# Reading the interface between a minibinder and an FHA domain protein

Our starting design is a minibinder of 91 residues, modelled against an FHA domain-containing protein from Myxococcia.

Target sequence: MAPTMPPAQSSESQFPALAPSEDFEPRAKPGDADADSLVRRRLTRLPALEQVSGPGAPRHCPLESERTTLGRGDDADIRVESSGVSGRHLLLLRQGAEVLIEDLESRNGTYLNGLRVSRAVLKEGDSIMAGDAIFLFHEGD

Starting binder sequence: GILELTVKITVEPRPNGRLPKILSVEVETDEGKLKGKPSAVEIDGKNYVNIQVLDKNGKLISFPIEIVSKKQTAKVLYDEDTNEYDYEIIQ

Computed backbone of the complex, before any changes:
């Protein structure tokens, strides 16, 4: 049975793969329980996108809502000012403990770890590319 | 060279248009078992398990395998020189 998909993608420096972010140190010390510490812990528990390349990088984009849009448009929740990014490019949906990514019929496509997808369940360390913007997905903690 | 893998995939369909849940993926070569990072993805209306593994040189290999049943085994041939792959569902 012949495959219906393009050949496997080699990792070509554009997609940092499978590397956990070692830059997060979201730990509060014992006895440090004021409101600022609790707020910081809540934000670091959210799933998030870490933008590592493209306009606006670097930035940390926590997914605070059930639905988060990414795109070039003025009304996108994560706005990427790049001609390679559609006005409404992709949607992130929190579904219980999972986050689903969905391409919104973008002109240039949404790429997950180098694979063009219409929808996917995200896992820790996944690389998402829209135009020249690259994000790493973090499940949080 | 040519890397031969046997990939055993078990999934559970989910209601309301959700992508299938991946219950297990086992990737096996002549040299033993490899851990792959599986993802459920949809491409052009079809569902796949995208398998990511590291080869012995540390190169990341990614190959989608179409989901056609709850349990399936695929024999995968991957050409390390061209980065092309082919597979056959063998059960």
């Amino acid at each position: 049975m012949a495959p219906t998909m393009p050949p496997a993608q080699s990792s070509e420096s554009q997609f940092p793969a499978l590397a956990p972010s070692e830059d997060f140190e979201p730990r509060a010390k014992p006895g440090d329980a004021d409101a600022d510490s609790l707020v910081r812990r809540r934000l670091t528990r959210l799933p998030a996108l870490e933008q590592v390349s493209g306009p606006g990088a670097p930035r940390h984009c926590p997914l605070e809502s059930e639905r988060t849009t990414l795109g070039r448009g003025d009304d996108a929740d994560i706005r990427v000012e790049s001609s390679g990014v559609s006005g409404r490019h992709l949607l992130l949906l929190r579904q219980g403990a999972e986050v689903l990514i969905e391409d919104l019929e973008s002109r240039n496509g949404t790429y997950l770890n180098g694979l063009r997808v219409s929808r996917a369940v995200l896992k820790e360390g996944d690389s998402i590319m829209a135009g020249d913007a690259i994000f790493l997905f973090h499940e949080g903690d | 060279g040519i890397l031969e893998l046997t990939v055993k995939i078990t999934v559970e369909p989910r209601p309301n248009g959700r992508l299938p849940k991946i219950l297990s993926v086992e990737v096996e070569t002549d040299e033993g078992k490899l851990k792959g990072k599986p993802s459920a993805v949809e491409i052009d209306g079809k569902n796949y398990v995208n398998i990511q593994v590291l080869d012995k040189n540390g190169k990341l290999i990614s190959f989608p395998i179409e989901i056609v049943s709850k349990k399936q085994t695929a024999k995968v041939l991957y050409d390390e020189d061209t980065n092309e792959y082919d597979y056959e569902i063998i059960q």

The binder lays its third strand alongside a strand of the target. Binder Ala40 makes backbone hydrogen bonds with target Val121, and binder Glu42 does so with Ser118 and Arg119, also forming a salt bridge with that arginine. Between them, Val41 rests on target Val117 and Ala120.

Nearby, a binder loop presents Arg14 and Arg18 to target Glu98, while its Leu19 settles against target Leu100, Arg119, Ala120 and Val121. The binder's fourth and fifth strands meet a target loop at Asn113 and Leu115, and several binder residues lean on the target's N-terminal tail.

Every structure and effect we discuss comes from computing a model of the complex and assessing its interface; nothing is measured. Each mutant carries substitutions in the binder and is compared with the working design, the best one up to that point.

## 1. Arg18Glu/Asn50Ile

We begin with Arg18Glu/Asn50Ile, and the modelled interaction gets much weaker. In the binder's loop, Arg18 forms a salt bridge with target Glu98. Glutamate cannot pair with another acid, and it only grazes target Arg119. On the fourth strand, Ile50 makes less contact with target Leu115 than the asparagine does.

The binder shifts, its Pro64 leaving Leu115 and its Gln52 finding a hydrogen bond to target Lys123. The charge reversal is a natural suspect, but either substitution could contribute. We keep the starting design.

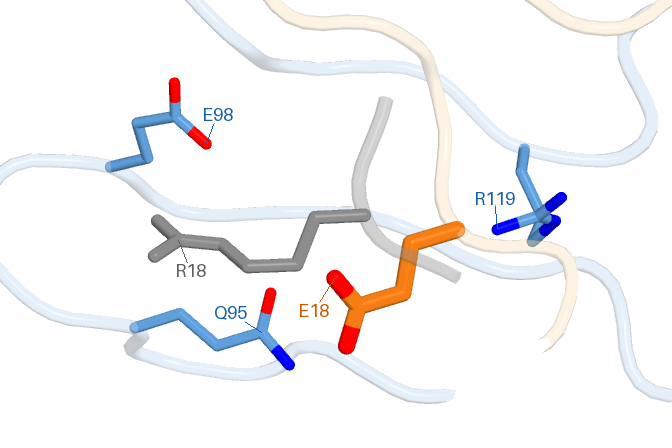
Arg18Glu near target Gln95, Glu98 and Arg119, with the old side chain in gray, the new one in orange and target residues in blue. Only one of the repeated predictions is pictured each time, with dashes for its possible hydrogen bonds; some don't hold up in repeat predictions, and the text doesn't count them.

## 2. Lys37Glu/Glu42Lys

Lys37Glu/Glu42Lys is predicted to impair binding severely. Both positions lie on the binder's third strand, where Lys37 only brushes target Lys123 and Glu42 is closely engaged with Ser118 and Arg119. The mutant has no reliable placement on the target, so we cannot read its contacts. Plausibly, putting a lysine beside Arg119 turns attraction into repulsion, although the pair does not isolate that effect. We discard both substitutions.

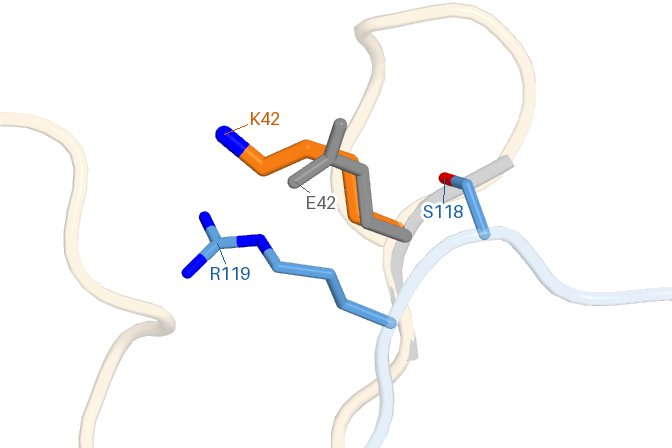
Glu42Lys beside target Ser118 and Arg119, with the mutant laid onto the earlier design's pose.

## 3. Arg18Ile/Glu88Ala

With Arg18Ile/Glu88Ala, the modelled interface deteriorates. Ile18 gives up the salt bridge to target Glu98 without finding another lasting contact, and the binder moves. Position 88, on the seventh strand, has no stable contact with the target as either residue. The lost bridge is therefore the likelier cause, though an indirect effect of Ala88 remains possible. The working design stays as it is.

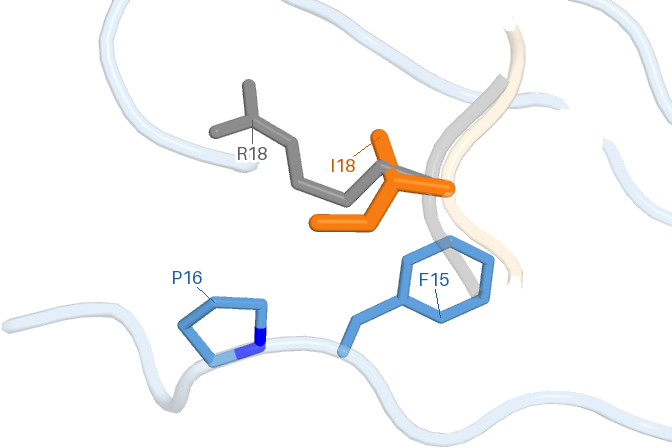
Arg18Ile with target Phe15 and Pro16, the old binder being laid onto the new pose.

## 4. Ala40Tyr/Asn50His

The mutant Ala40Tyr/Asn50His is predicted to be roughly neutral. Binder Ala40 pairs through its backbone with target Val121, whereas the much bulkier tyrosine loses that pairing and only skims Arg119, Ala120 and Val121. His50 lies against target Leu115, as the asparagine does. In the shifted pose, the binder's Asp44 gains a backbone hydrogen bond to target Ser118, which may offset the loss further along the strand. We carry neither substitution forward.

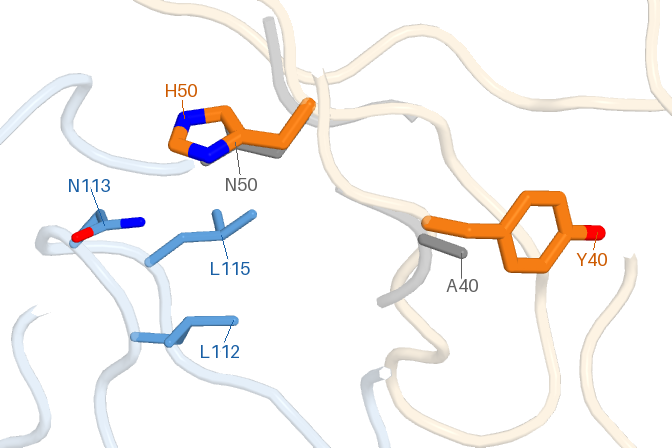
Ala40Tyr and Asn50His, shown with target Leu112, Asn113 and Leu115.

## 5. Lys37Arg/Asn50Phe

Next comes Lys37Arg/Asn50Phe, which is predicted to improve binding. Where the binder's lysine hardly reaches target Lys123, arginine lies against it and forms a salt bridge with target Glu139. Phe50 keeps the contact with target Leu115 and extends it to Asn113, although binder Ile43 comes away from target Val117.

Both changes make chemical sense: arginine offers a long reach and a broad charged tip, and an aromatic ring can cover more of the target's loop than a small amide. We cannot divide the credit, and the pair enters the working design together.

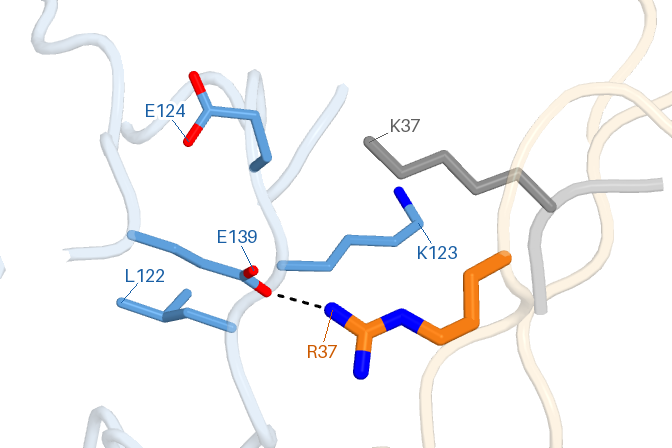
Lys37Arg among target Leu122, Lys123, Glu124 and Glu139, with the old binder laid onto the new pose.

## 6. Tyr48Leu/Phe50Tyr

Tyr48Leu/Phe50Tyr leaves the modelled interaction about as strong as before. In the working design, binder Tyr48 has only a marginal contact with target Met1, and leucine has no consistent one. Tyr50 covers target Asn113 and Leu115 just as phenylalanine does, suggesting that the ring matters more than the hydroxyl. Binder Ile43 returns to target Val117, and Glu42 trades side-on contact with Ser118 for a backbone hydrogen bond. We stay with Tyr48 and Phe50.

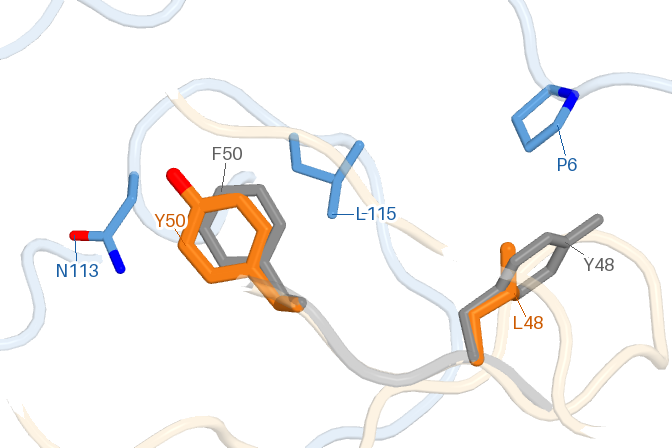
Phe50Tyr and Tyr48Leu near target Pro6, Asn113 and Leu115, with the old binder laid onto the new pose.

## 7. Arg14Leu

The single substitution Arg14Leu is expected to hurt. Arg14, in the binder's loop, forms a salt bridge with target Glu98, while leucine makes no lasting contact. The pose changes, and binder Arg18 loses its own bridge to Glu98. Arg14 thus seems to help hold the loop where its neighbor can engage, and we retain it.

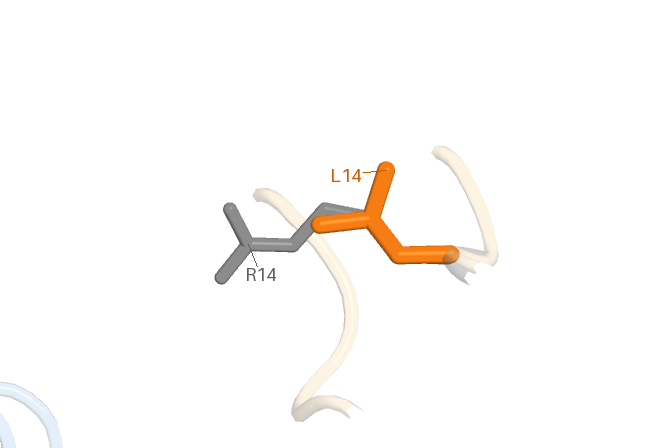
Arg14Leu, with no target residue close enough to be drawn.

## 8. Arg14Glu

When we make Arg14Glu, the modelled interaction gets weaker. The binder now offers an acid to the acidic Glu98 of the target, and the new side chain finds no stable partner. Again the bridge from binder Arg18 disappears too. Repulsion may play a part, but uncharged leucine also fares worse, so losing the arginine appears to be explanation enough. Arg14 stays.

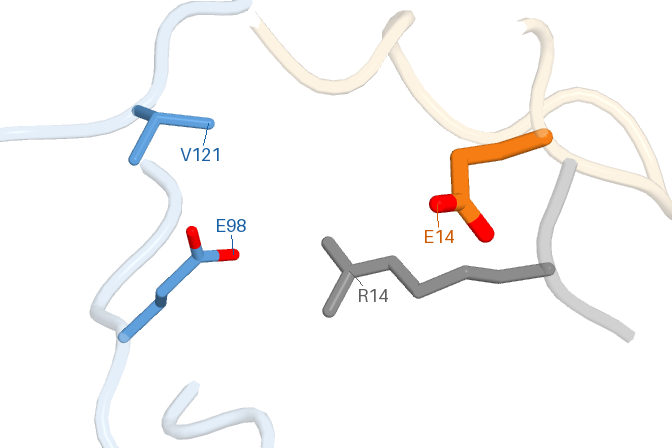
Arg14Glu, shown with target Glu98 and Val121.

## 9. Gln52Tyr

Gln52Tyr is predicted to be deleterious. On the binder's fourth strand, Gln52 only lightly touches target Asn113 and Lys123, whereas tyrosine presses against Asn113 and hydrogen-bonds to it. The binder repositions, bringing its Ile43 and Tyr48 onto target Pro6 and pairing its Ser62 backbone with target Gln9. Meanwhile, binder Pro64 loses target Leu115.

That loss may matter, but the contacts do not clearly explain the result. Gaining contacts need not improve a design, and we keep the glutamine.

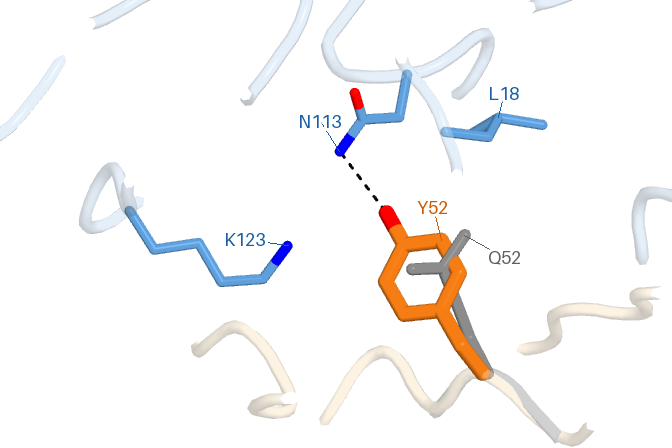
Gln52Tyr with target Leu18, Asn113 and Lys123, the old binder being laid onto the new pose.

## 10. Glu42Tyr

The modelled interface deteriorates with Glu42Tyr. At this position on the binder's third strand, tyrosine preserves the backbone hydrogen bonds to target Ser118 and Arg119 and still lies against both. What disappears is the salt bridge to Arg119. We can reasonably infer that the negative charge contributes something that strand pairing and a large ring cannot replace, so Glu42 remains.

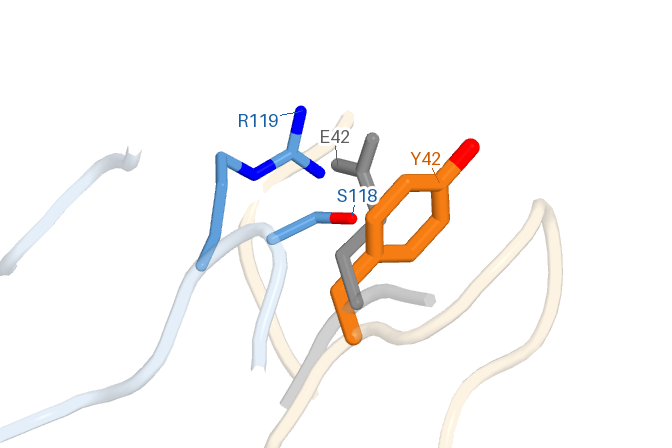
Glu42Tyr beside target Ser118 and Arg119.

## 11. Arg14Lys

Arg14Lys is predicted to impair binding. Lysine keeps the positive charge, yet makes no persistent contact with the target. Binder Arg18 also lets go of target Glu98, and binder Leu19 comes off target Leu100.

Leucine, glutamate and lysine all cost the loop its grip on Glu98. The position therefore seems to need arginine itself, perhaps for its reach and its flat, hydrogen-bonding guanidinium group. We leave it in place.

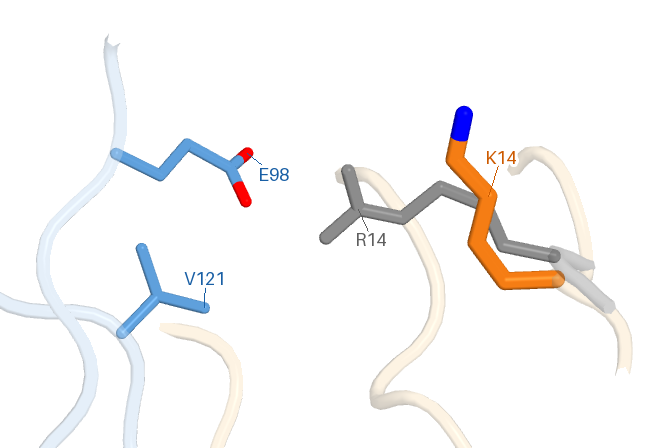
Arg14Lys, shown with target Glu98 and Val121.

## 12. Leu54Tyr/Asp86Thr

With Leu54Tyr/Asp86Thr, the modelled interaction gets stronger. Leu54, on the binder's fourth strand, has no regular contact with the target, and tyrosine just reaches the target's Leu18 and Ala19. Position 86, on the seventh strand, makes no stable contact before or after.

The clearer changes lie elsewhere. Binder Gln52 gains a hydrogen bond to target Asn113, and binder Leu60 settles on target Leu18. Binder Arg37 exchanges its bridge to target Glu139 for a hydrogen bond to the Glu124 backbone. The benefit may thus be indirect, and we cannot assign it to one substitution. Both join the working design.

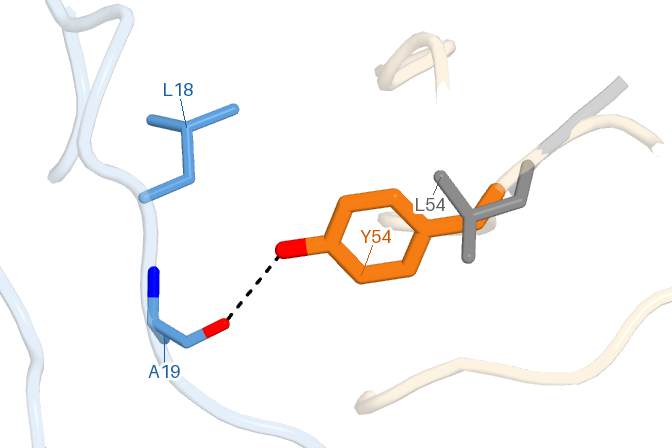
Leu54Tyr near target Leu18 and Ala19, with the old binder laid onto the new pose.

## 13. Leu19Asp/Ser62Thr

Leu19Asp/Ser62Thr is expected to hurt badly. In the working design, binder Leu19 nestles among target Leu100, Arg119, Ala120 and Val121, while Ser62, on the fifth strand, scarcely meets target Ser11. The mutant cannot be placed on the target with confidence. Pushing a charged group into a largely nonpolar patch is the more likely cause, though we have no test of the threonine alone. Neither is kept.

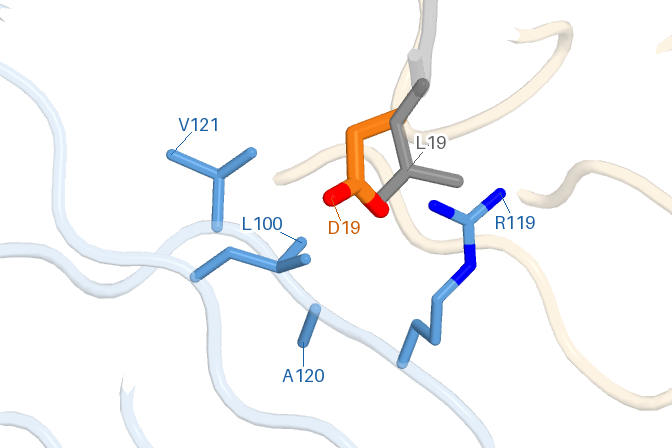
Leu19Asp among target Leu100, Arg119, Ala120 and Val121, with the mutant laid onto the earlier design's pose.

## 14. Gly36Ala

Gly36Ala is predicted to be beneficial. This loop position, just before the binder's third strand, has no sustained contact with the target as either residue. However, binder Pro38 gains a backbone hydrogen bond to target Lys123, even as binder Arg37 comes close to the like charge of that lysine. Alanine restricts the backbone more than glycine does, so it may steady the start of the strand in a useful shape. We adopt it.

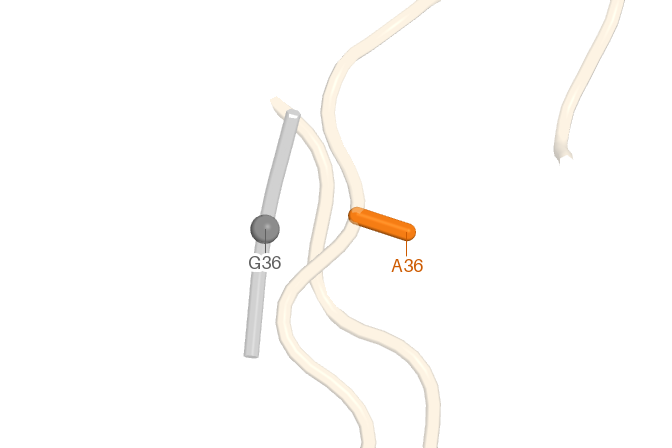
Gly36Ala, with no target residue close enough to be drawn.

## 15. Asp44Ala/Glu66Thr

For Asp44Ala/Glu66Thr, the modelled interaction gets weaker. Binder position 44, in the loop after the third strand, keeps its backbone hydrogen bond to target Ser118. On the fifth strand, position 66 swaps a faint contact with target Met1 for one with Thr4, and binder Tyr87 loses its hold on target Pro3. These small changes offer no clear explanation, and we set the mutant aside.

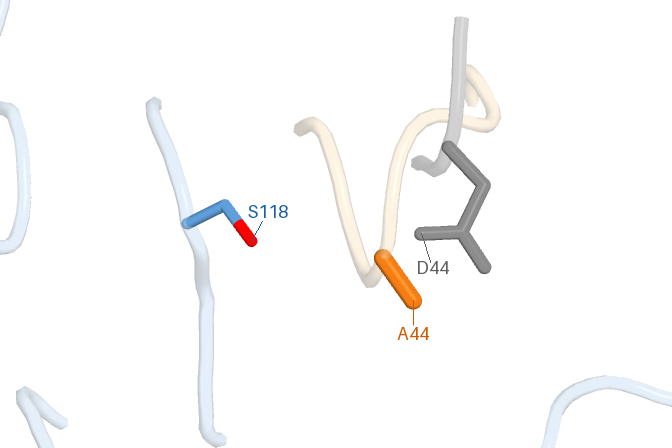
Asp44Ala beside target Ser118.

## 16. Leu60Met

Leu60Met is predicted to make little difference to binding. In this comparison, Leu60 on the binder's fifth strand only grazes target Ser11 and Glu12, while methionine rests on target Phe15. A flexible nonpolar side chain suits an aromatic partner, but the target's tail appears variable in position, which may limit the value of the contact. We keep leucine.

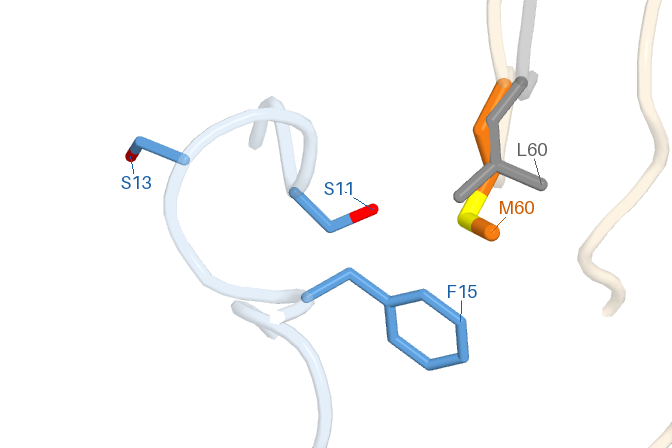
Leu60Met near target Ser11, Ser13 and Phe15.

## 17. Leu19Phe/Tyr85Glu

Leu19Phe/Tyr85Glu is predicted to impair binding. Phe19 occupies the same patch as leucine, against target Leu100, Arg119, Ala120 and Val121, but the binder shifts and its Gly17 loses a backbone hydrogen bond to Arg119. On the seventh strand, Glu85 drops the tyrosine's slight contact with target Pro3, and binder Tyr87 leaves that proline too. The larger ring may displace the loop, though Glu85 could share responsibility. We retain the working design.

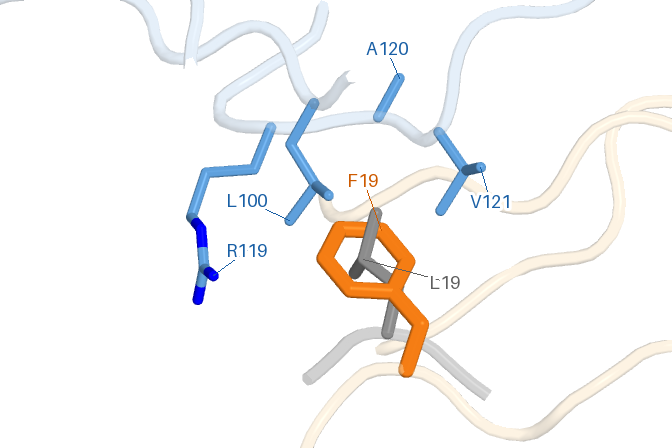
Leu19Phe among target Leu100, Arg119, Ala120 and Val121.

## What the target wants from a binder

The best design overall is mutant 14, which carries Gly36Ala/Lys37Arg/Asn50Phe/Leu54Tyr/Asp86Thr. It is predicted to bind far better than the starting design, and its interface is modelled with confidence.

Final binder sequence: GILELTVKITVEPRPNGRLPKILSVEVETDEGKLKARPSAVEIDGKNYVFIQVYDKNGKLISFPIEIVSKKQTAKVLYDEDTNEYTYEIIQ

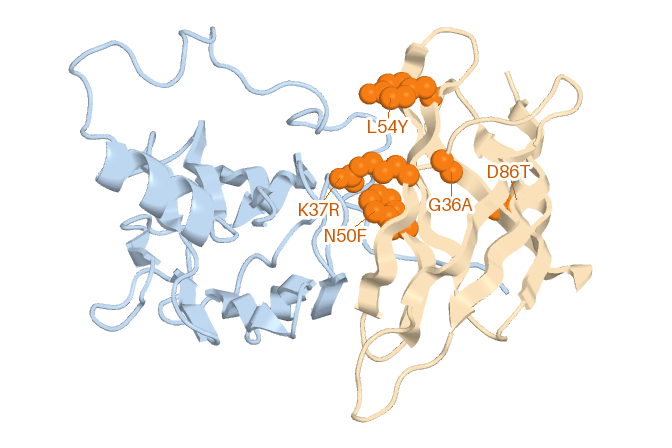
The whole final complex, with the target in pale blue, the binder in pale orange and the side chains that differ from the start as orange spheres.

The predictions favor a binder strand running along target Ser118 to Val121, with backbone pairing at binder positions 40 and 42, a nonpolar Val41, and an acid at 42 to meet target Arg119. In the neighboring binder loop, they favor arginines at 14 and 18 for target Glu98, and leucine at 19 for the patch around target Leu100 and Val121.

Around that core, they favor alanine at binder position 36 and, with less certainty about individual credit, Arg37, an aromatic ring at 50, and Tyr54 with Thr86. In the final model, Arg37 reaches the target's Glu124 backbone and Asp126, while Phe50 and Gln52, together with Ile43 and Pro64, cover the target loop at Asn113 and Leu115.

They argue against replacing binder Arg14, even with lysine, removing the acid at 42, or putting tyrosine at 52. Paired substitutions also caution against losing Arg18 and against charge or extra bulk at 19. Added contacts with the target's N-terminal tail bring no dependable predicted gain, so the strand pairing, the salt bridges and the leucine patch are the features to protect first.